The target is a BLUF domain-containing protein from Pseudomonadota, possibly just one domain of it; BLUF domains are flavin-based sensors of blue light.

Target sequence: MEQILYISTVSPSEMVNLNAILAVARRNNSANDITGLLMFNGKRFLQVLEGPSEAIDATFERIRRDPRHRGQVLLARKTIPQREFGDWSMGFRDGAHEDGGAVYETICAKVADANPNLRAELTAFARQI

The starting design is a minibinder of 63 residues: MTEEDKKLLKVILLKVMKEEGVPRTKEKIEYFLNIVFQLFEEYKGNLEDTYEHMVDYVKIFGN

Co-folded model of the target and the binder:
Amino acid sequence: MEQILYISTVSPSEMVNLNAILAVARRNNSANDITGLLMFNGKRFLQVLEGPSEAIDATFERIRRDPRHRGQVLLARKTIPQREFGDWSMGFRDGAHEDGGAVYETICAKVADANPNLRAELTAFARQI
Amino acid sequence: MTEEDKKLLKVILLKVMKEEGVPRTKEKIEYFLNIVFQLFEEYKGNLEDTYEHMVDYVKIFGN
């Protein structure tokens, strides 16, 4: 079971349709045994993906080719004993359309038992929403 | 990326960390250098693009 965490920047020349992105991601993730969380702060996407190594590699390559974002940085990759977001095909938090304090509290609660580095990075990003 | 590129990026990163009030511990420097090196490669050696994103990421993840 592999887990990756990456951050990227929305492309200036692309219109971001978050609902369309989520619908495709949820369908593809379910079909490929991938779970995770996507956060968006109006400028940057932070995403965690969990699943079989081959599925994670293929999914990350597809994401890198997507013109809707650029400047992709892999923040972490690790083997995990069990999923930390297993109930989510793709959870989503949009700081532009949600109460920022409520988003932060929700994320802190969701990742309370996650590995320490993942928890630190997700809560840091959620604080900036 | 050359060793000279890495030295330059580290100098720039240390200045950004100081300006943003982020402690320049060995752990944090190594963390941000990994980010900065990836940005440099992603932006094909463009320092201006690398710097812009470096500042943002230090603000986001520095505390």
């Amino acid at each position: 079971m592999e887990q990756i965490l990456y951050i990227s920047t929305v492309s200036p020349s692309e219109m971001v349709n978050l609902n369309a992105i989520l619908a495709v991601a949820r369908r593809n993730n379910s079909a490929n045994d991938i779970t995770g969380l996507l956060m968006f702060n109006g400028k940057r996407f932070l995403q965690v993906l969990e699943g079989p190594s081959e599925a994670i590699d293929a999914t990350f390559e597809r994401i890198r080719r997507d013109p809707r974002h650029r400047g992709q940085v892999l923040l972490a990759r690790k083997t995990i004993p069990q999923r930390e977001f297993g109930d989510w095909s793709m959870g989503f938090r949009d700081g532009a359309h949600e109460d920022g304090g409520a988003v932060y509290e929700t994320i802190c609660a969701k990742v309370a038992d996650a590995n320490p580095n993942l928890r630190a990075e997700l809560t840091a990003f959620a604080r900036q929403i | 990326m050359t060793e000279e590129d890495k030295k330059l990026l580290k100098v720039i990163l240390l200045k950004v960390m100081k300006e943003e009030g982020v402690p320049r511990t060995k752990e944090k420097i190594e963390y941000f250098l990994n980010i900065v090196f990836q940005l440099f490669e992603e932006y094909k050696g463009n320092l201006e693009d690398t710097y812009e994103h470096m500042v943002d990421y230090v603000k986001i993840f520095g505390n």

The target's site combines strand residues, notably Ile7, Thr9, Arg44 and Val73 to Leu75, with loop residues Lys43 and Arg70 to Gln72, and helical residues Arg64, Glu121, Ala124, Phe125 and Gln128. The binder's helix 2 lies along the stretch from Arg70 to Leu75, while its helix 3 crosses Arg44 and Ile7 toward Phe125. Every structure and binding outcome here comes from computation, not measurement. Each mutant carries changes to the binder and is compared with the parent, the best design up to that point.

## Mutant 1: position 38

With p.Gln38Phe in helix 2, predicted binding is weaker. The parent's glutamine rests against the target's Val73 and Leu74 and hydrogen-bonds to the Leu74 backbone. A phenyl ring cannot make that bond, a plausible cost, although the mutant has no reliable pose to inspect.

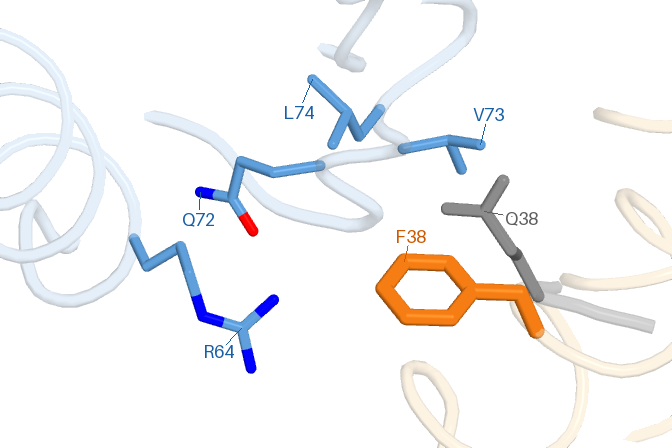
The p.Gln38Phe change near target Val73 and Leu74, with the old side chain gray, the new one orange and target residues blue. Each close-up shows one of several predicted models, with close polar atoms joined by dashes; the text follows the consensus of the predictions, so the two can differ.

## Mutant 2: positions 31, 57 and 61

Combining p.Tyr31Phe, p.Tyr57Phe and p.Phe61Asn is computed to be unfavorable. In the parent, Tyr31 hydrogen-bonds to target Glu121, Tyr57 to target Arg44, and Phe61 covers target Ile7, Leu75 and Glu121. The mutant gives up both hydroxyls and a hydrophobic ring, but its placement is uncertain and the blame cannot be divided.

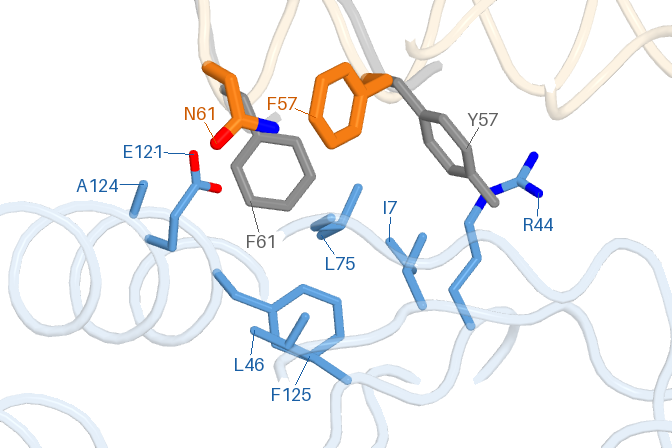
The p.Tyr57Phe and p.Phe61Asn changes among target Ile7, Arg44, Leu75 and Glu121.

## Mutant 3: position 57

Predicted affinity rises with p.Tyr57Gln in helix 3, and this mutant becomes the parent. Glutamine still touches target Ile7 but lacks the tyrosine's packing and hydrogen bond with Arg44. Elsewhere, binder Glu42 reaches target Gln72, binder Tyr43 hydrogen-bonds to target Thr9, and binder Phe61 leaves Ile7 and Leu75 and picks up Phe125. The benefit may come from this resettling, since position 57 itself loses contact.

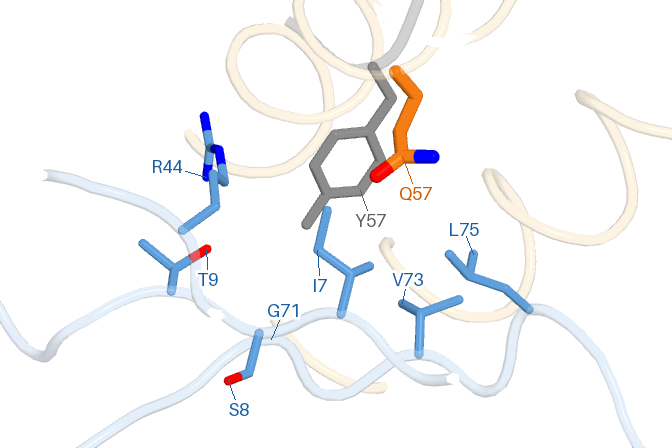
The p.Tyr57Gln change beside target Ile7, Thr9 and Arg44.

## Mutant 4: position 60

The change p.Ile60Val is predicted to be damaging. Near the end of helix 3, the isoleucine lies on the target's Ala124, Phe125 and Gln128. Valine, a carbon shorter, keeps Phe125 and Gln128 but misses Ala124, suggesting that this patch rewards the longer reach.

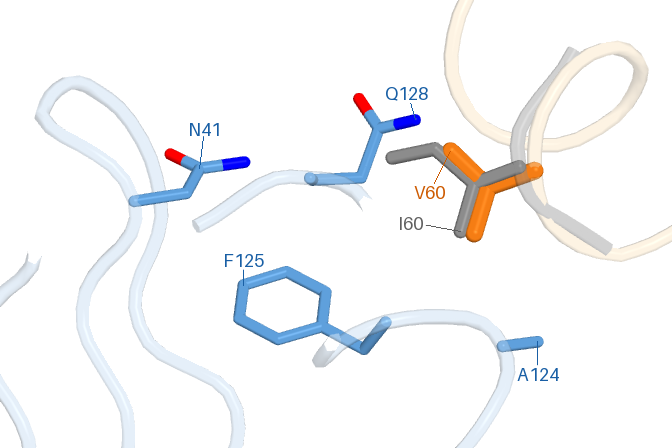
The p.Ile60Val change facing target Ala124, Phe125 and Gln128.

## Mutant 5: positions 35, 43 and 57

Together, p.Ile35Phe, p.Tyr43Gln and p.Gln57Tyr give weaker predicted binding. The parent's Ile35 sits on target Val73 and Leu75, its Tyr43 lies against target Arg70 and Gly71 while bonding to Thr9, and its Gln57 touches target Ile7. Crowding at 35 or loss of the ring at 43 could be responsible, but no dependable model emerges, and the restored tyrosine cannot be judged separately.

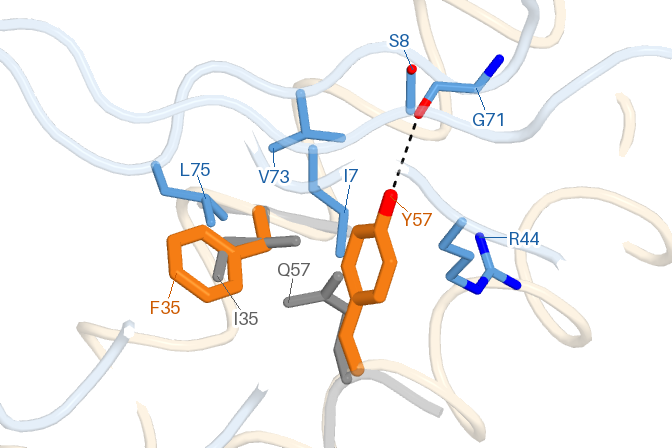
The p.Gln57Tyr and p.Ile35Phe changes near target Ile7, Arg44, Val73 and Leu75.

## Mutant 6: position 37

In helix 2, p.Phe37Lys is predicted to be tolerated, with essentially no change in binding, and the parent stays. Neither side chain makes a lasting contact with the target, which probably explains why such different chemistry matters so little.

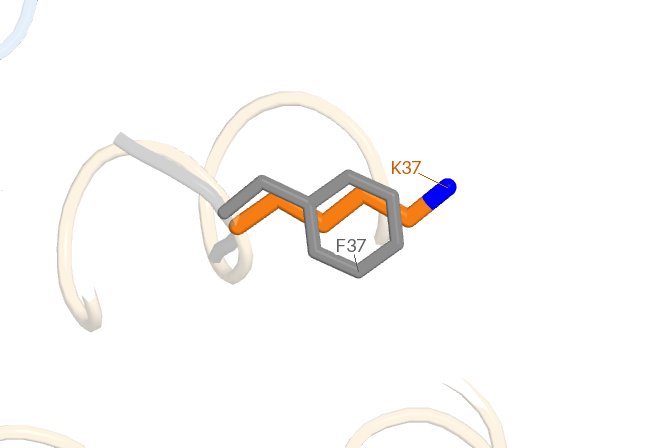
The p.Phe37Lys change, with no target residue near enough to draw.

## Mutant 7: position 52

Predicted affinity falls sharply with p.Glu52Arg. This helix 3 glutamate forms a salt bridge with target Lys43. The mutant cannot be placed with confidence, but repulsion is a likely explanation: the change puts a positive charge near the target's Lys43 and Arg44.

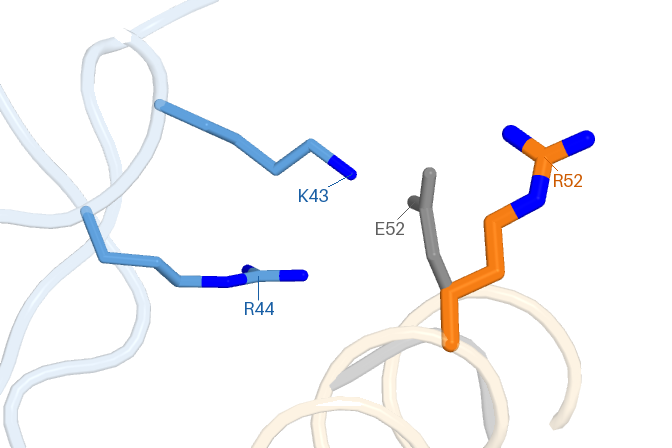
The p.Glu52Arg change, laid onto the parent's pose, beside target Lys43 and Arg44.

## Mutant 8: positions 38, 39 and 57

The set p.Gln38Arg, p.Leu39Phe and p.Gln57Ser is computed to be strongly unfavorable. The parent's Gln38 and Leu39 both lean on target Val73, with Gln38 also bonding to the Leu74 backbone, and its Gln57 meets target Ile7. Bulkier residues may crowd Val73 while serine falls short of Ile7, though there is no trustworthy pose to check either idea.

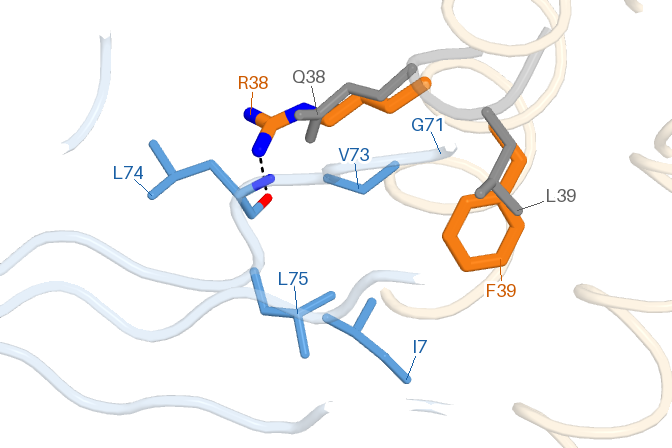
The p.Gln38Arg and p.Leu39Phe changes along target Val73, Leu74 and Leu75.

## Mutant 9: positions 49 and 60

Predicted binding is much weaker for p.Asp49His with p.Ile60Ala. At opposite ends of helix 3, the parent's Asp49 pairs with target Arg70 and its Ile60 covers target Ala124, Phe125 and Gln128. The mutant's position is unresolved. Alanine extends the shortening that was unfavorable with valine, but losing the acid could matter as well.

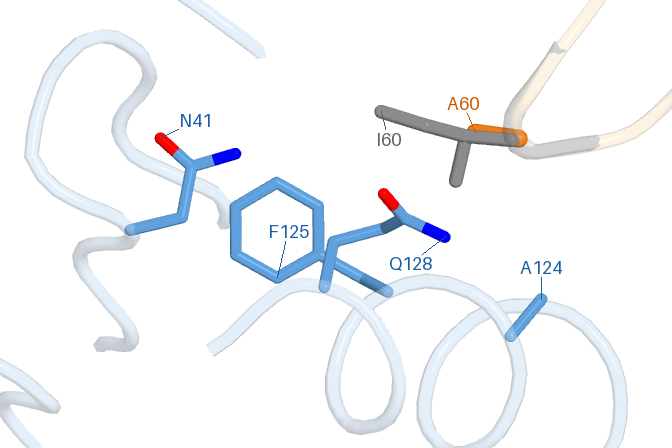
The p.Ile60Ala change, overlaid on the parent's pose, near target Ala124, Phe125 and Gln128.

## Mutant 10: position 43

On its own, p.Tyr43Glu is predicted to be damaging. The tyrosine's hydrogen bond to target Thr9 and its packing on Arg70 and Gly71 give way to a salt bridge with Arg70. Binder Asp49 meanwhile loses its own bridge to that arginine, so the new acid seems merely to displace an existing partner, at the price of a ring.

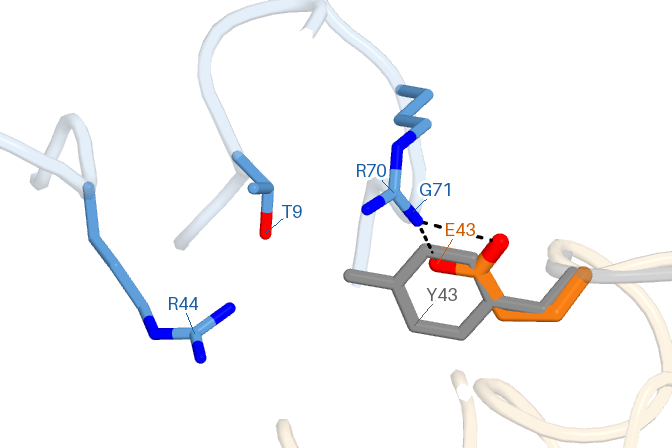
The p.Tyr43Glu change next to target Thr9, Arg70 and Gly71.

## Mutant 11: positions 39, 42 and 61

With p.Leu39Lys, p.Glu42Trp and p.Phe61Ser, predicted affinity falls a long way. In the parent, Leu39 contacts target Val73, Glu42 bridges to target Arg64 and rests on Gly71 and Gln72, and Phe61 lies against target Glu121, Ala124 and Phe125. Each replacement discards chemistry suited to those partners, so any could contribute. No convincing complex is obtained.

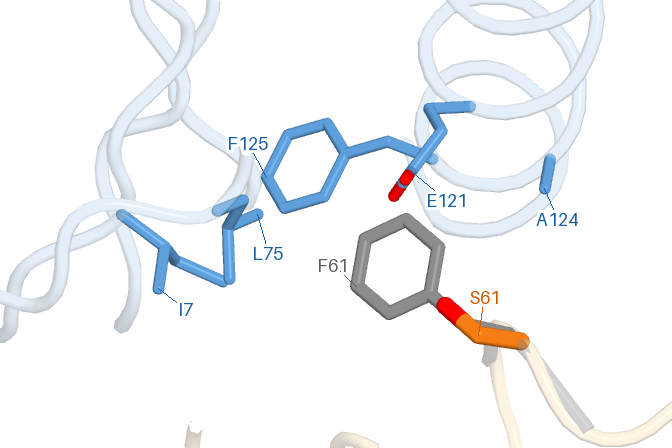
The p.Phe61Ser change, set on the parent's pose, amid target Ile7, Leu75, Glu121 and Phe125.

## Mutant 12: positions 52 and 53

The pair p.Glu52Trp and p.His53Glu is predicted to be severely damaging. The parent's Glu52 pairs with target Lys43, and its His53 packs against and hydrogen-bonds to target Arg44. An acid at 53 might complement the arginine, but tryptophan cannot replace the salt bridge at 52. With the binding geometry uncertain, the two effects remain entangled.

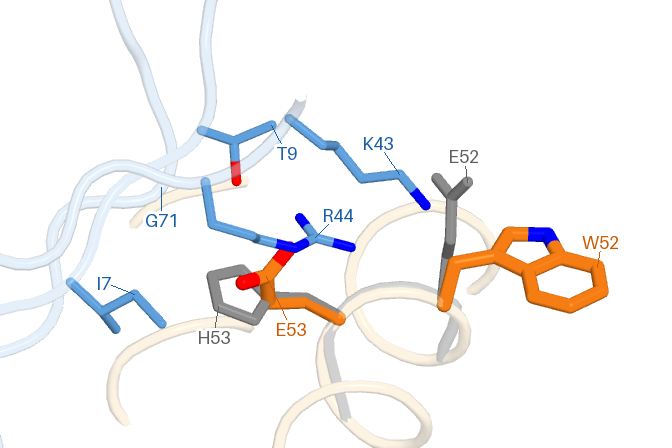
The p.His53Glu and p.Glu52Trp changes, superposed on the parent's pose, near target Lys43 and Arg44.

## Mutant 13: positions 49, 50 and 53

For p.Asp49Glu, p.Thr50Val and p.His53Asp, predicted binding is stronger, and all three pass into the new parent. Glu49 keeps the salt bridge to target Arg70, position 50 still has no persistent target contact, and Asp53 replaces the histidine's packing and hydrogen bond with a salt bridge to target Arg44.

Helix 2 also adjusts: Tyr31 packs on target Glu121, Leu39 reaches target Gly71 and Glu42 bonds to the target's Gln72 backbone, while Tyr43 loses its bond to target Thr9. Better charge pairing is a reasonable interpretation, but no single change can be credited.

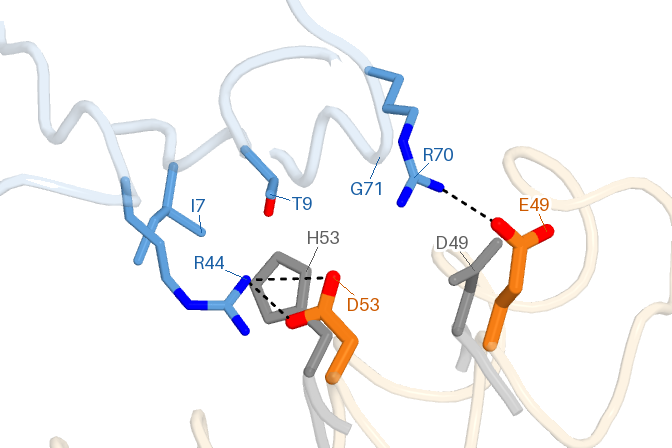
The p.His53Asp and p.Asp49Glu changes facing target Arg44 and Arg70.

## Mutant 14: positions 53 and 57

Predicted affinity rises markedly with p.Asp53Asn and p.Gln57Tyr, and this mutant takes over as parent. Asn53 holds target Arg44 by a hydrogen bond instead of a salt bridge. Tyr57 keeps the glutamine's contact with target Ile7 and adds packing and a hydrogen bond to Arg44. Binder Leu39 slips off target Gly71, and binder Asp56 loses a bridge to target Lys43.

Recall that removing this tyrosine was computed to be favorable when position 53 was histidine. These residues sit a helical turn apart and share Arg44, so the smaller asparagine may accommodate the ring better. That remains an inference, since positions 49 and 50 differ too.

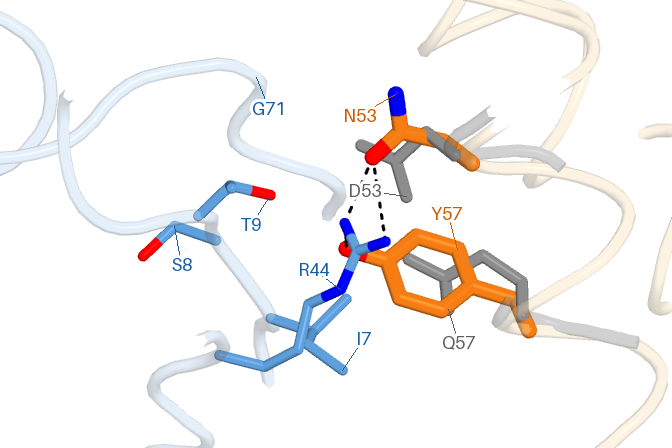
The p.Gln57Tyr and p.Asp53Asn changes around target Ile7, Thr9 and Arg44.

## Mutant 15: positions 38 and 42

Introducing p.Gln38Gly and p.Glu42Ser is computed to be unfavorable. Glycine only grazes target Gln72 and Val73, and the glutamine's bond to the Leu74 backbone is gone. Serine retains contact with target Gly71 and the bond to the Gln72 backbone, but loses the Gln72 packing and the Arg64 salt bridge. Helix 2 apparently needs more reach than these small residues offer, and glycine may also destabilize it.

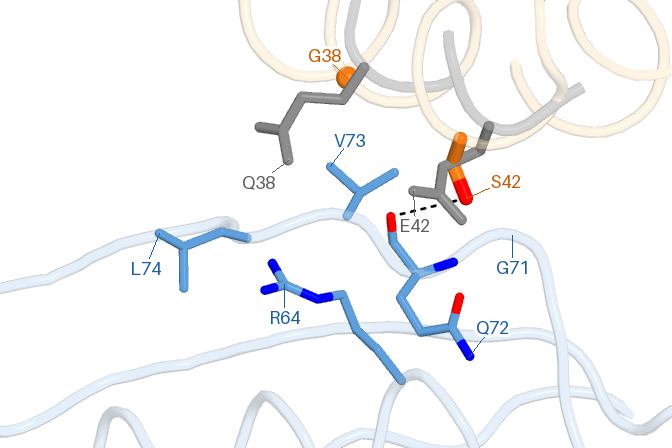
The p.Glu42Ser and p.Gln38Gly changes along target Arg64, Gln72, Val73 and Leu74.

## Mutant 16: positions 38 and 61

When p.Gln38Phe is paired with p.Phe61Trp, predicted binding is far weaker, and no credible pose results. Phenylalanine at 38, already unfavorable alone in the starting design, again removes the group that bonds to the target's Leu74 backbone. Tryptophan may also be too large for the space the parent's Phe61 occupies against target Ile7, Leu75 and Glu121.

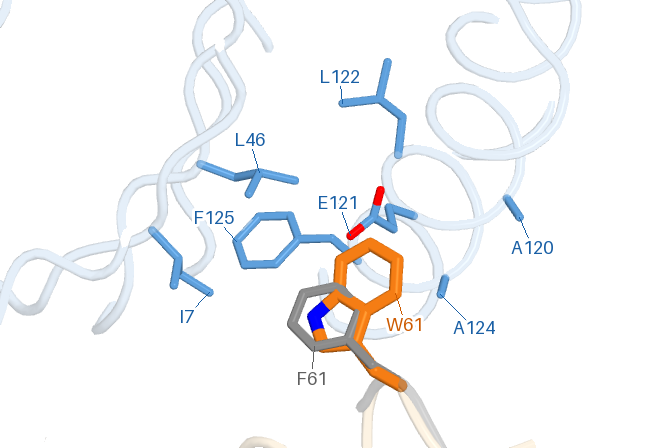
The p.Phe61Trp change, placed on the parent's pose, among target Ile7, Glu121 and Phe125.

## Mutant 17: positions 43 and 57

Together, p.Tyr43Asp and p.Tyr57Asn are predicted to be highly damaging. Asp43 has no stable target contact where tyrosine lay on Arg70 and Gly71, and Asn57 gives up target Arg44 and scarcely brushes Ile7. Binder Glu42 also lets go of target Arg64 and Gln72. Binder Asp56 regains target Lys43, but that seems poor compensation for the missing rings.

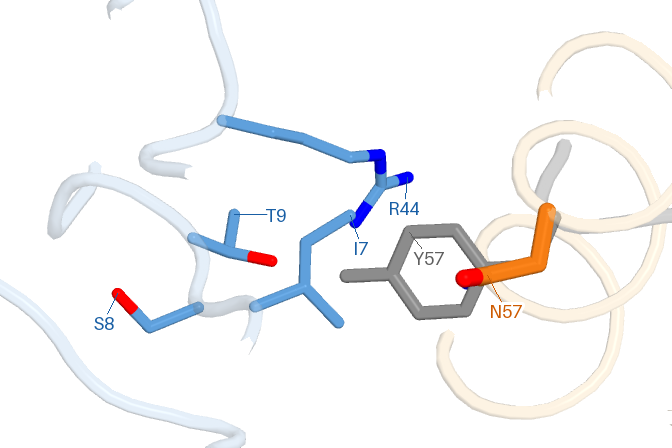
The p.Tyr57Asn change near target Ile7, Thr9 and Arg44.

## Mutant 18: positions 38 and 56

Predicted affinity falls steeply with p.Gln38Asn and p.Asp56Ile. Asparagine still touches target Val73 but, a methylene shorter than glutamine, loses both packing and hydrogen bonding with Leu74. Ile56 packs on target Arg44 without the aspartate's salt bridge, and binder Glu52 loses its bridge to target Lys43. Polar anchors disappear on both helices, and either loss could matter.

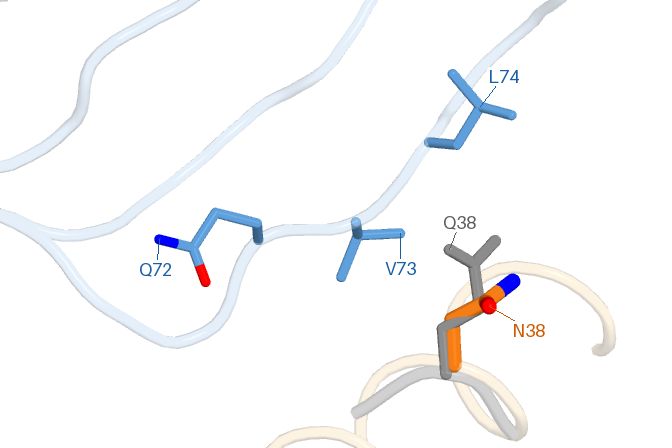
The p.Gln38Asn change beside target Gln72, Val73 and Leu74.

## What the target wants

The best design is mutant 14, with much stronger predicted binding than the start and a confidently modelled interface. Its net changes are p.Asp49Glu, p.Thr50Val and p.His53Asn.

Final sequence: MTEEDKKLLKVILLKVMKEEGVPRTKEKIEYFLNIVFQLFEEYKGNLEEVYENMVDYVKIFGN

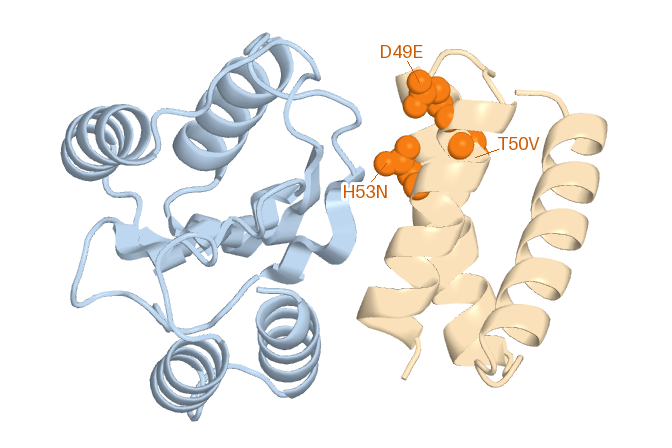
The whole final complex, with the target pale blue, the binder pale orange and side chains that differ from the start as orange spheres.

The predictions favor acids facing the target's basic residues: binder Glu42 to Arg64, Glu49 to Arg70, Glu52 to Lys43 and Asp56 to Arg44. The target's Arg44 is best served here by also having a neutral Asn53 and an aromatic Tyr57 around it, a pairing whose value appears to depend on context.

Along helix 2, they favor glutamine at 38, long and polar enough to bond to the target's Leu74 backbone, and tyrosine at 43 against the target's Arg70 and Gly71. The binder's hydrophobic contacts come from Ile35 and Leu39 on target Val73, Ile60 by target Phe125, and Phe61 on target Ile7 and Leu75, with binder Tyr31 bonding to target Glu121. Of these, only Ile60 is tested alone.

The predictions argue against a positive charge at binder position 52, a shorter side chain at 60, phenylalanine at 38, and an acid at 43 that competes for the target's Arg70. Position 37, away from the interface, appears to leave room for variation.